Biochemist: The target is the prophage antitermination protein Q homolog QuuD, from Escherichia coli.

Target sequence: MRDIQMVLERWGAWAANNHEDVTWSSIAAGFKGLITSKVKSRPQCCDDDAMIICGCMARLKKNNSDLHDLLVDYYVVGMTFMSLAGKHCCSDGYIGKRLQKAEGIIEGMLMALDIRLEMDIVVNNSN

Starting minibinder: PNLSKDEVLFIYMLILVPYRKRGLDKTDRYKEIKSKMRKILKQPEVSKETRKIVKRFVDEILN

Predicted complex (target, then binder):
Amino acid sequence: MRDIQMVLERWGAWAANNHEDVTWSSIAAGFKGLITSKVKSRPQCCDDDAMIICGCMARLKKNNSDLHDLLVDYYVVGMTFMSLAGKHCCSDGYIGKRLQKAEGIIEGMLMALDIRLEMDIVVNNSN
Amino acid sequence: PNLSKDEVLFIYMLILVPYRKRGLDKTDRYKEIKSKMRKILKQPEVSKETRKIVKRFVDEILN
Repeated sequence: MRDIQMVLERWGAWAANNHEDVTWSSIAAGFKGLITSKVKSRPQCCDDDAMIICGCMARLKKNNSDLHDLLVDYYVVGMTFMSLAGKHCCSDGYIGKRLQKAEGIIEGMLMALDIRLEMDIVVNNSN
Repeated sequence: PNLSKDEVLFIYMLILVPYRKRGLDKTDRYKEIKSKMRKILKQPEVSKETRKIVKRFVDEILN
């Protein structure tokens, strides 16, 4: 089983530090000052893995921009559940459910692509 | 769950767009994705419109 949260955390750190390479994202359009230092300091995925996740994110944006924006706000910008709940005028629980849905869609895309991530090797080694 | 072959091809294309700009177009990962795209293009489930778009991408963008 892939740890999709770890994958998106490492991708988010990569995206936060490589915003010029995420041309499909509104981050390049003006969110540089909003990206938290804690996200930028997290371990990053390699460039090859990042390209795969960026492709999945770009497709998600075309199919469901609300879920795309939620993933960006959480994993790249670093917004808390509380901040997101306030932004969307909803409960923390609802944010959690929407986030899990978005994560599941990306995980499903990765399964269908049938590409082994470098992150998969690092994360799946328990010892 | 299951994605259509058309969707998989679109995602592969989106993955490969930045590869040229970053100079990653000679990596094993890039070659693997190109090979997977070509194999899927042969499958009957792929729509004629998607086949045309992806073939143009492979011929014009990845060369």

All structures and binding outcomes here are computed predictions rather than measurements.

The binder's Tyr19 hydrogen-bonds to target Asp48 and rests against Met51. Does mutating tyrosine 19 to arginine compromise binding?

Structural biologist: Yes, predicted binding falls sharply, so the starting design remains our baseline. Arginine forms a salt bridge with target Asp48 but leaves Met51, and binder Ile11 loses some packing. The charge pair probably cannot replace the ring's hydrophobic contact.

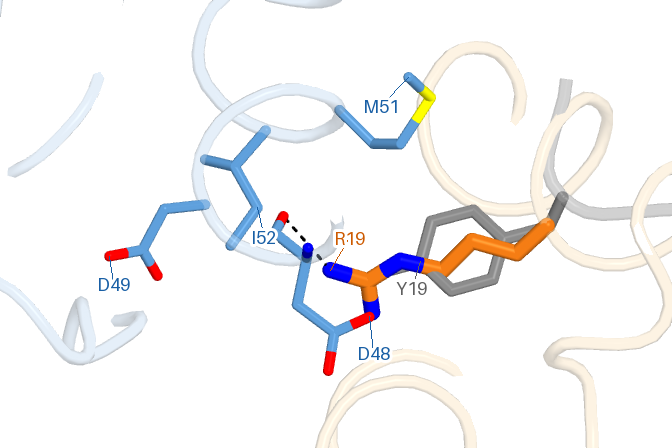
Tyrosine 19 (gray) to arginine (orange), with target Asp48, Asp49, Met51 and Ile52 in blue. Dashes in these pictures mark polar contacts in a single prediction; some don't hold up in repeat predictions, and the text doesn't count them.

Biochemist: Tyrosine 19 to phenylalanine keeps the ring and removes the hydroxyl. Is binding up, down or flat?

Structural biologist: Flat, as modelled, so tyrosine stays. Phenylalanine lies against target Asp48, Met51 and Ile52, suggesting that the ring matters more than the hydrogen bond.

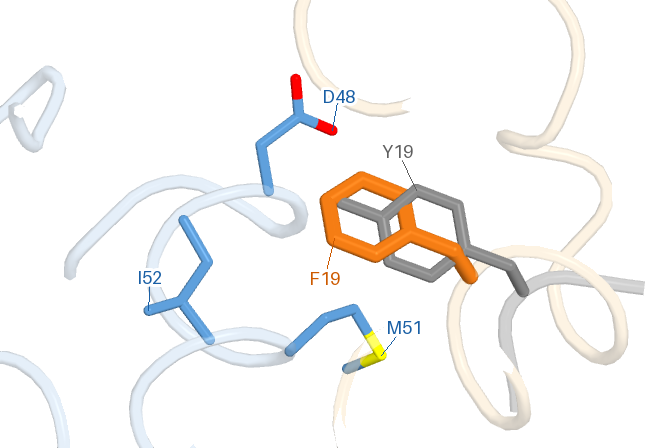
Tyrosine 19 to phenylalanine, beside target Asp48, Met51 and Ile52.

Biochemist: In the binder's first helix, Phe10 leans on target Arg59. What is your verdict on phenylalanine 10 to glutamate?

Structural biologist: Mildly favourable: predicted binding rises slightly, and this mutant becomes the baseline. Glutamate makes a salt bridge with that arginine, which may prefer a polar partner to a bare ring.

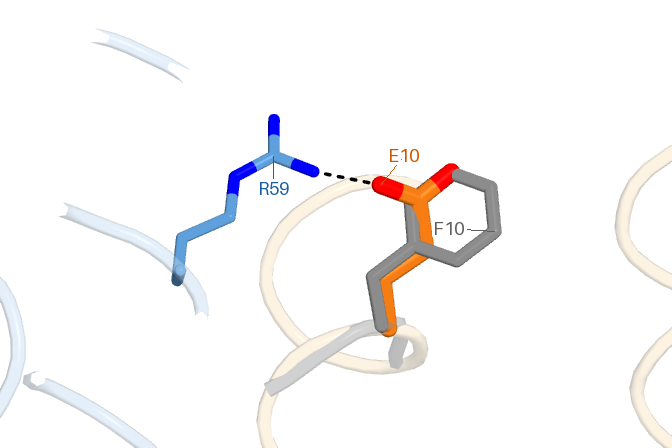
Phenylalanine 10 to glutamate, beside target Arg59.

Biochemist: Binder Ile15 sits against target Met51, Ile52 and Leu113. True or false: isoleucine 15 to alanine weakens binding.

Structural biologist: True, it is predicted to be weaker, and isoleucine stays. Alanine reaches only target Ile52, probably leaving this hydrophobic patch underfilled.

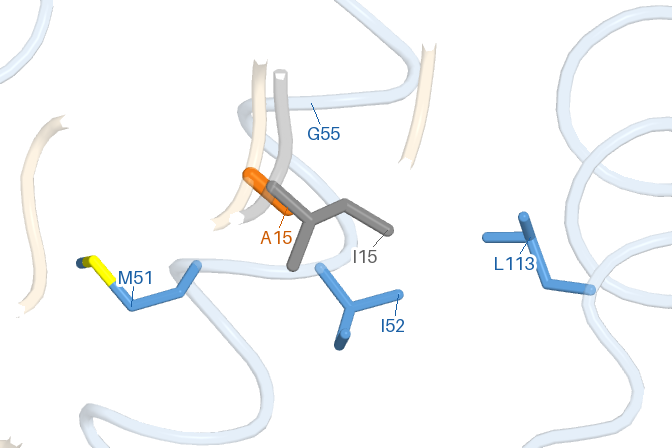
Isoleucine 15 to alanine, with target Met51, Ile52, Gly55 and Leu113.

Biochemist: Arg29, in the binder's second helix, touches target Asp48, Ile52 and Ile115, pairs with Asp49 and hydrogen-bonds to the Arg116 backbone. Does arginine 29 to asparagine strengthen binding?

Structural biologist: No, computed binding weakens, and the baseline holds. Of those partners, asparagine keeps only Asp48. It seems too short and polar to cover the target's isoleucines.

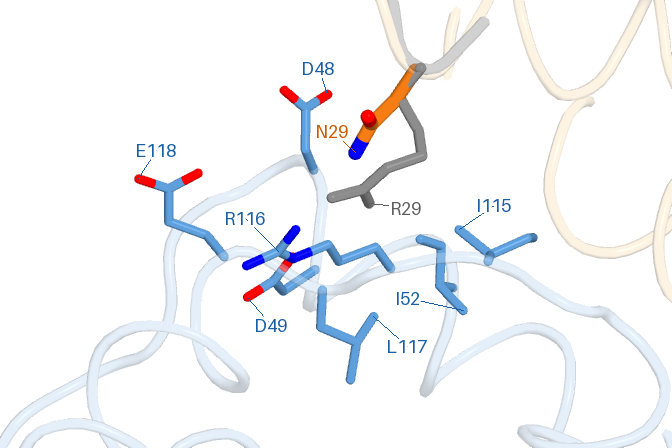
Arginine 29 to asparagine, with target Asp48, Asp49, Ile52, Ile115 and Arg116.

Biochemist: Leu3, in the binder's opening loop, contacts target Met109 and Ala112. Does leucine 3 to valine compromise binding?

Structural biologist: No, the prediction roughly matches the baseline, which keeps leucine. Valine retains target Ala112 but loses Met109, so that contact appears dispensable for this loop.

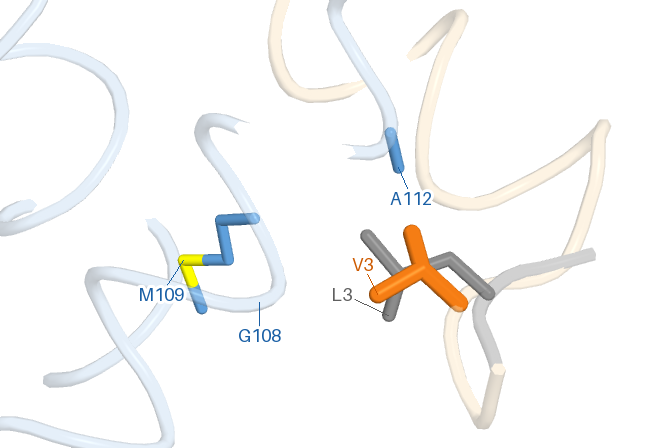
Leucine 3 to valine, near target Gly108, Met109 and Ala112.

Biochemist: Binder Lys21 only grazes target Thr23. Up, down or flat after lysine 21 to tyrosine?

Structural biologist: Flat in the prediction, so lysine remains. Tyrosine finds no lasting partner, and this position probably contributes little.

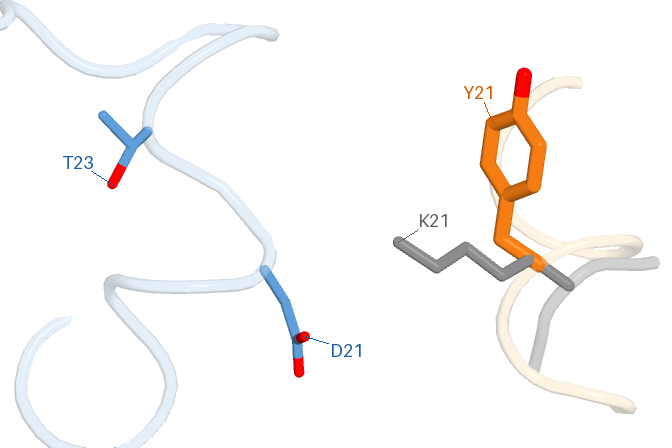
Lysine 21 to tyrosine, near target Asp21 and Thr23.

Biochemist: Back to binder Arg29, with its polar links to target Asp49 and Arg116. How do you judge arginine 29 to methionine?

Structural biologist: Favourably: modelled binding goes up, and Met29 joins the baseline. It gives up those links but still covers target Asp48, Ile52 and Ile115, while binder Thr27 gains a hydrogen bond to target Asp48. Set beside asparagine, this suggests that the position needs nonpolar reach more than charge.

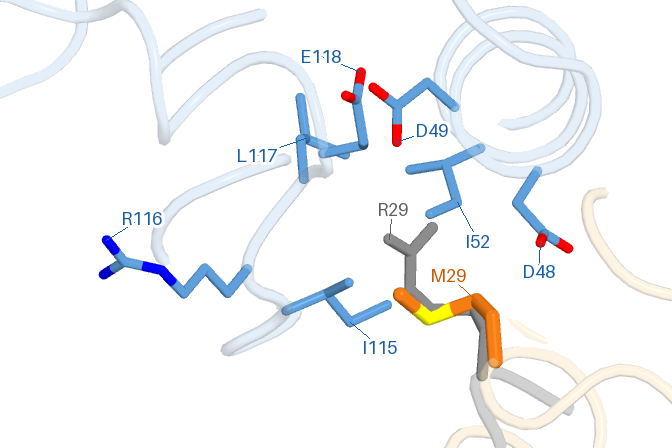
Arginine 29 to methionine, with target Asp48, Asp49, Ile52, Ile115 and Arg116.

Biochemist: Binder Glu10 now forms salt bridges with target Arg59 and Lys62. True or false: glutamate 10 to tyrosine makes a weaker binder.

Structural biologist: False; expected binding barely shifts, and glutamate stays. Tyrosine lies along both residues and hydrogen-bonds to the lysine. A polar group, charged or not, may be enough here.

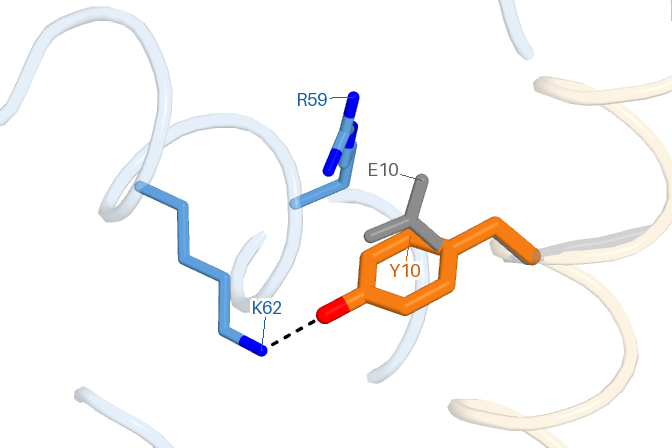
Glutamate 10 to tyrosine, beside target Arg59 and Lys62.

Biochemist: Binder Ile11 nestles among target Cys56, Arg59, Met109 and Leu113. Does isoleucine 11 to methionine give stronger binding than the baseline?

Structural biologist: No, predicted binding drops, so isoleucine is kept. Methionine touches the same residues, so its own contacts don't explain the result. Binder Leu3, Glu10 and Leu14 lose contacts, perhaps because the longer, more flexible chain seats the helix differently.

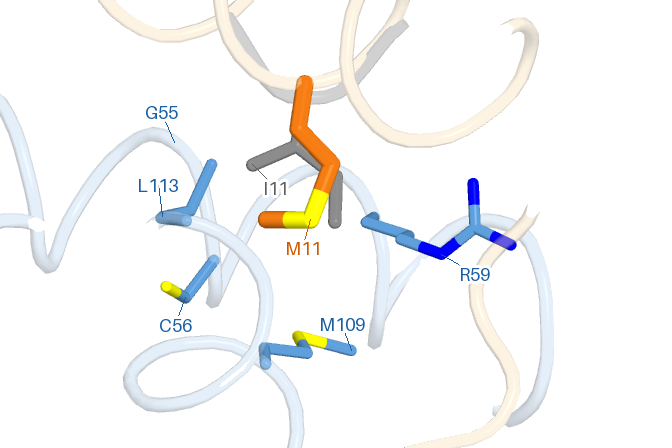
Isoleucine 11 to methionine, among target Cys56, Arg59, Met109 and Leu113.

Biochemist: The next mutant combines lysine 5 to histidine, valine 8 to leucine and leucine 14 to isoleucine. On the binder, Lys5 has no regular partner, Val8 touches target Ala112, and Leu14 covers target Gly55, Ala58 and Arg59. Does the combination compromise binding?

Structural biologist: Yes, according to the prediction, and none of it is carried forward. His5 remains unengaged, Leu8 adds target Leu113, and Ile14 loses target Arg59. Binder Ile11 also slips off target Cys56 and Met109. Disturbed helix packing is plausible, but no single mutation can be blamed.

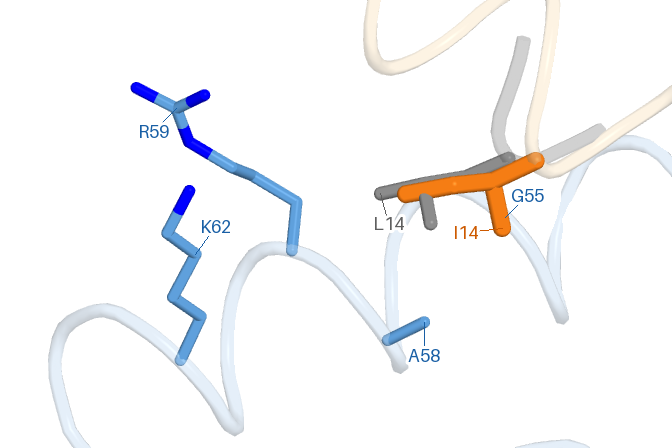
Leucine 14 to isoleucine, with target Gly55, Ala58, Arg59 and Lys62.

Biochemist: In this baseline, binder Ile15 contacts target Met51 and Ile52. Does isoleucine 15 to leucine send binding up or down, or leave it flat?

Structural biologist: Far down, as computed, so the baseline stands. Leucine touches target Ile52 and Gly55 but leaves Met51, and binder Ile11 again loses target Cys56 and Met109. Leucine and isoleucine are the same size, so the position of the branch probably matters.

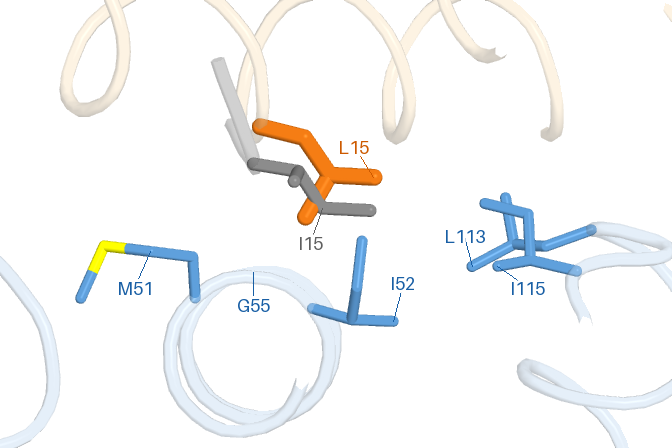
Isoleucine 15 to leucine, with target Met51, Ile52, Gly55 and Leu113.

Biochemist: Now take proline 1 to serine, proline 18 to glutamate and tyrosine 19 to phenylalanine together. Binder Pro1 has no stable contact, Pro18 touches target Met51, and Tyr19 meets target Met51 and hydrogen-bonds to Asp48. Your verdict?

Structural biologist: Favourable; predicted binding rises, and all three enter the baseline. Ser1 brushes target Gly108, Glu18 lies against target Met51 and Cys54, and Phe19 trades the hydrogen bond for contact with target Ile52. Removing a proline from the first helix may steady it. Phenylalanine alone is neutral in the starting design, though, and neither proline mutation is isolated here, so the credit goes to the set.

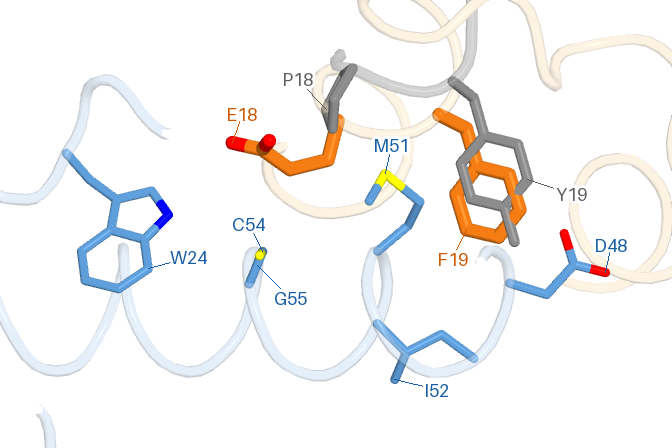
Proline 18 to glutamate and tyrosine 19 to phenylalanine, with target Asp48, Met51, Ile52 and Cys54.

Biochemist: Consider serine 1 to proline, isoleucine 15 to leucine and phenylalanine 19 to tyrosine. Binder Ser1 and Phe19 sit as you describe, and Ile15 now meets target Ile52, Gly55 and Leu113. True or false: this mutant binds more weakly.

Structural biologist: True, it is predicted to be much weaker, leaving the baseline unchanged. Pro1 skims target Ile105, Leu15 touches target Trp24 and Ile52, and Tyr19 regains its hydrogen bond. Binder Leu14 comes off target Gly55 and Ala58. Leu15 is the likeliest cause, given its effect alone, although the reversions may contribute.

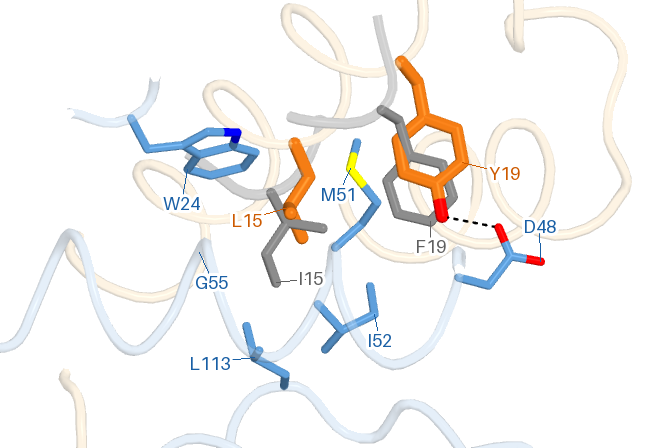
Isoleucine 15 to leucine and phenylalanine 19 to tyrosine, with target Trp24, Asp48, Met51 and Ile52.

Biochemist: Which design comes out best overall?

Structural biologist: The one carrying Ser1, Glu10, Glu18, Phe19 and Met29. Its interface is confidently modelled, and its predicted binding is far better than the starting design's.

Final sequence: SNLSKDEVLEIYMLILVEFRKRGLDKTDMYKEIKSKMRKILKQPEVSKETRKIVKRFVDEILN

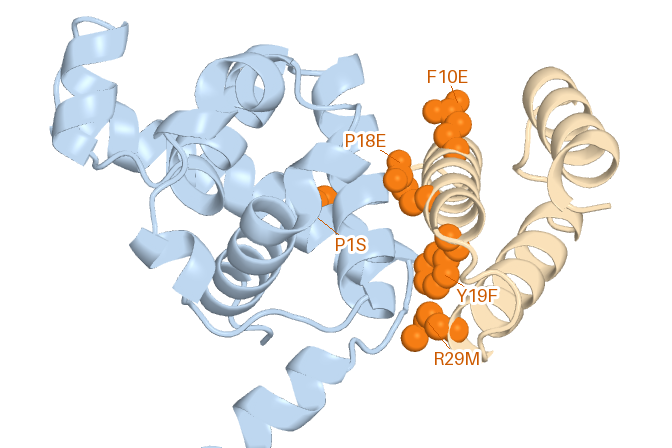
The final complex, with the target pale blue, the binder pale orange and the mutated side chains as orange spheres.

Biochemist: So what does this target want from a binder?

Structural biologist: The predictions favour a closely fitted hydrophobic helix face, with binder Ile11, Leu14 and Ile15 covering target Ile52, Gly55, Ala58, Arg59, Met109 and Leu113. They also favour an aromatic ring at binder position 19, over target Met51, and a long nonpolar chain at 29, over target Ile52 and Ile115. Around that core, binder Glu7, Arg22 and Lys36 pair with target Arg59, Asp21 and Asp114, respectively, though no mutant tests them. A polar group at binder position 10 seems to help slightly, and Glu18 is favoured in company with Ser1 and Phe19.

The predictions argue against shrinking or rebranching the binder's Ile15, or placing methionine at 11, a short polar residue at 29 or arginine at 19, even with a target acid within reach.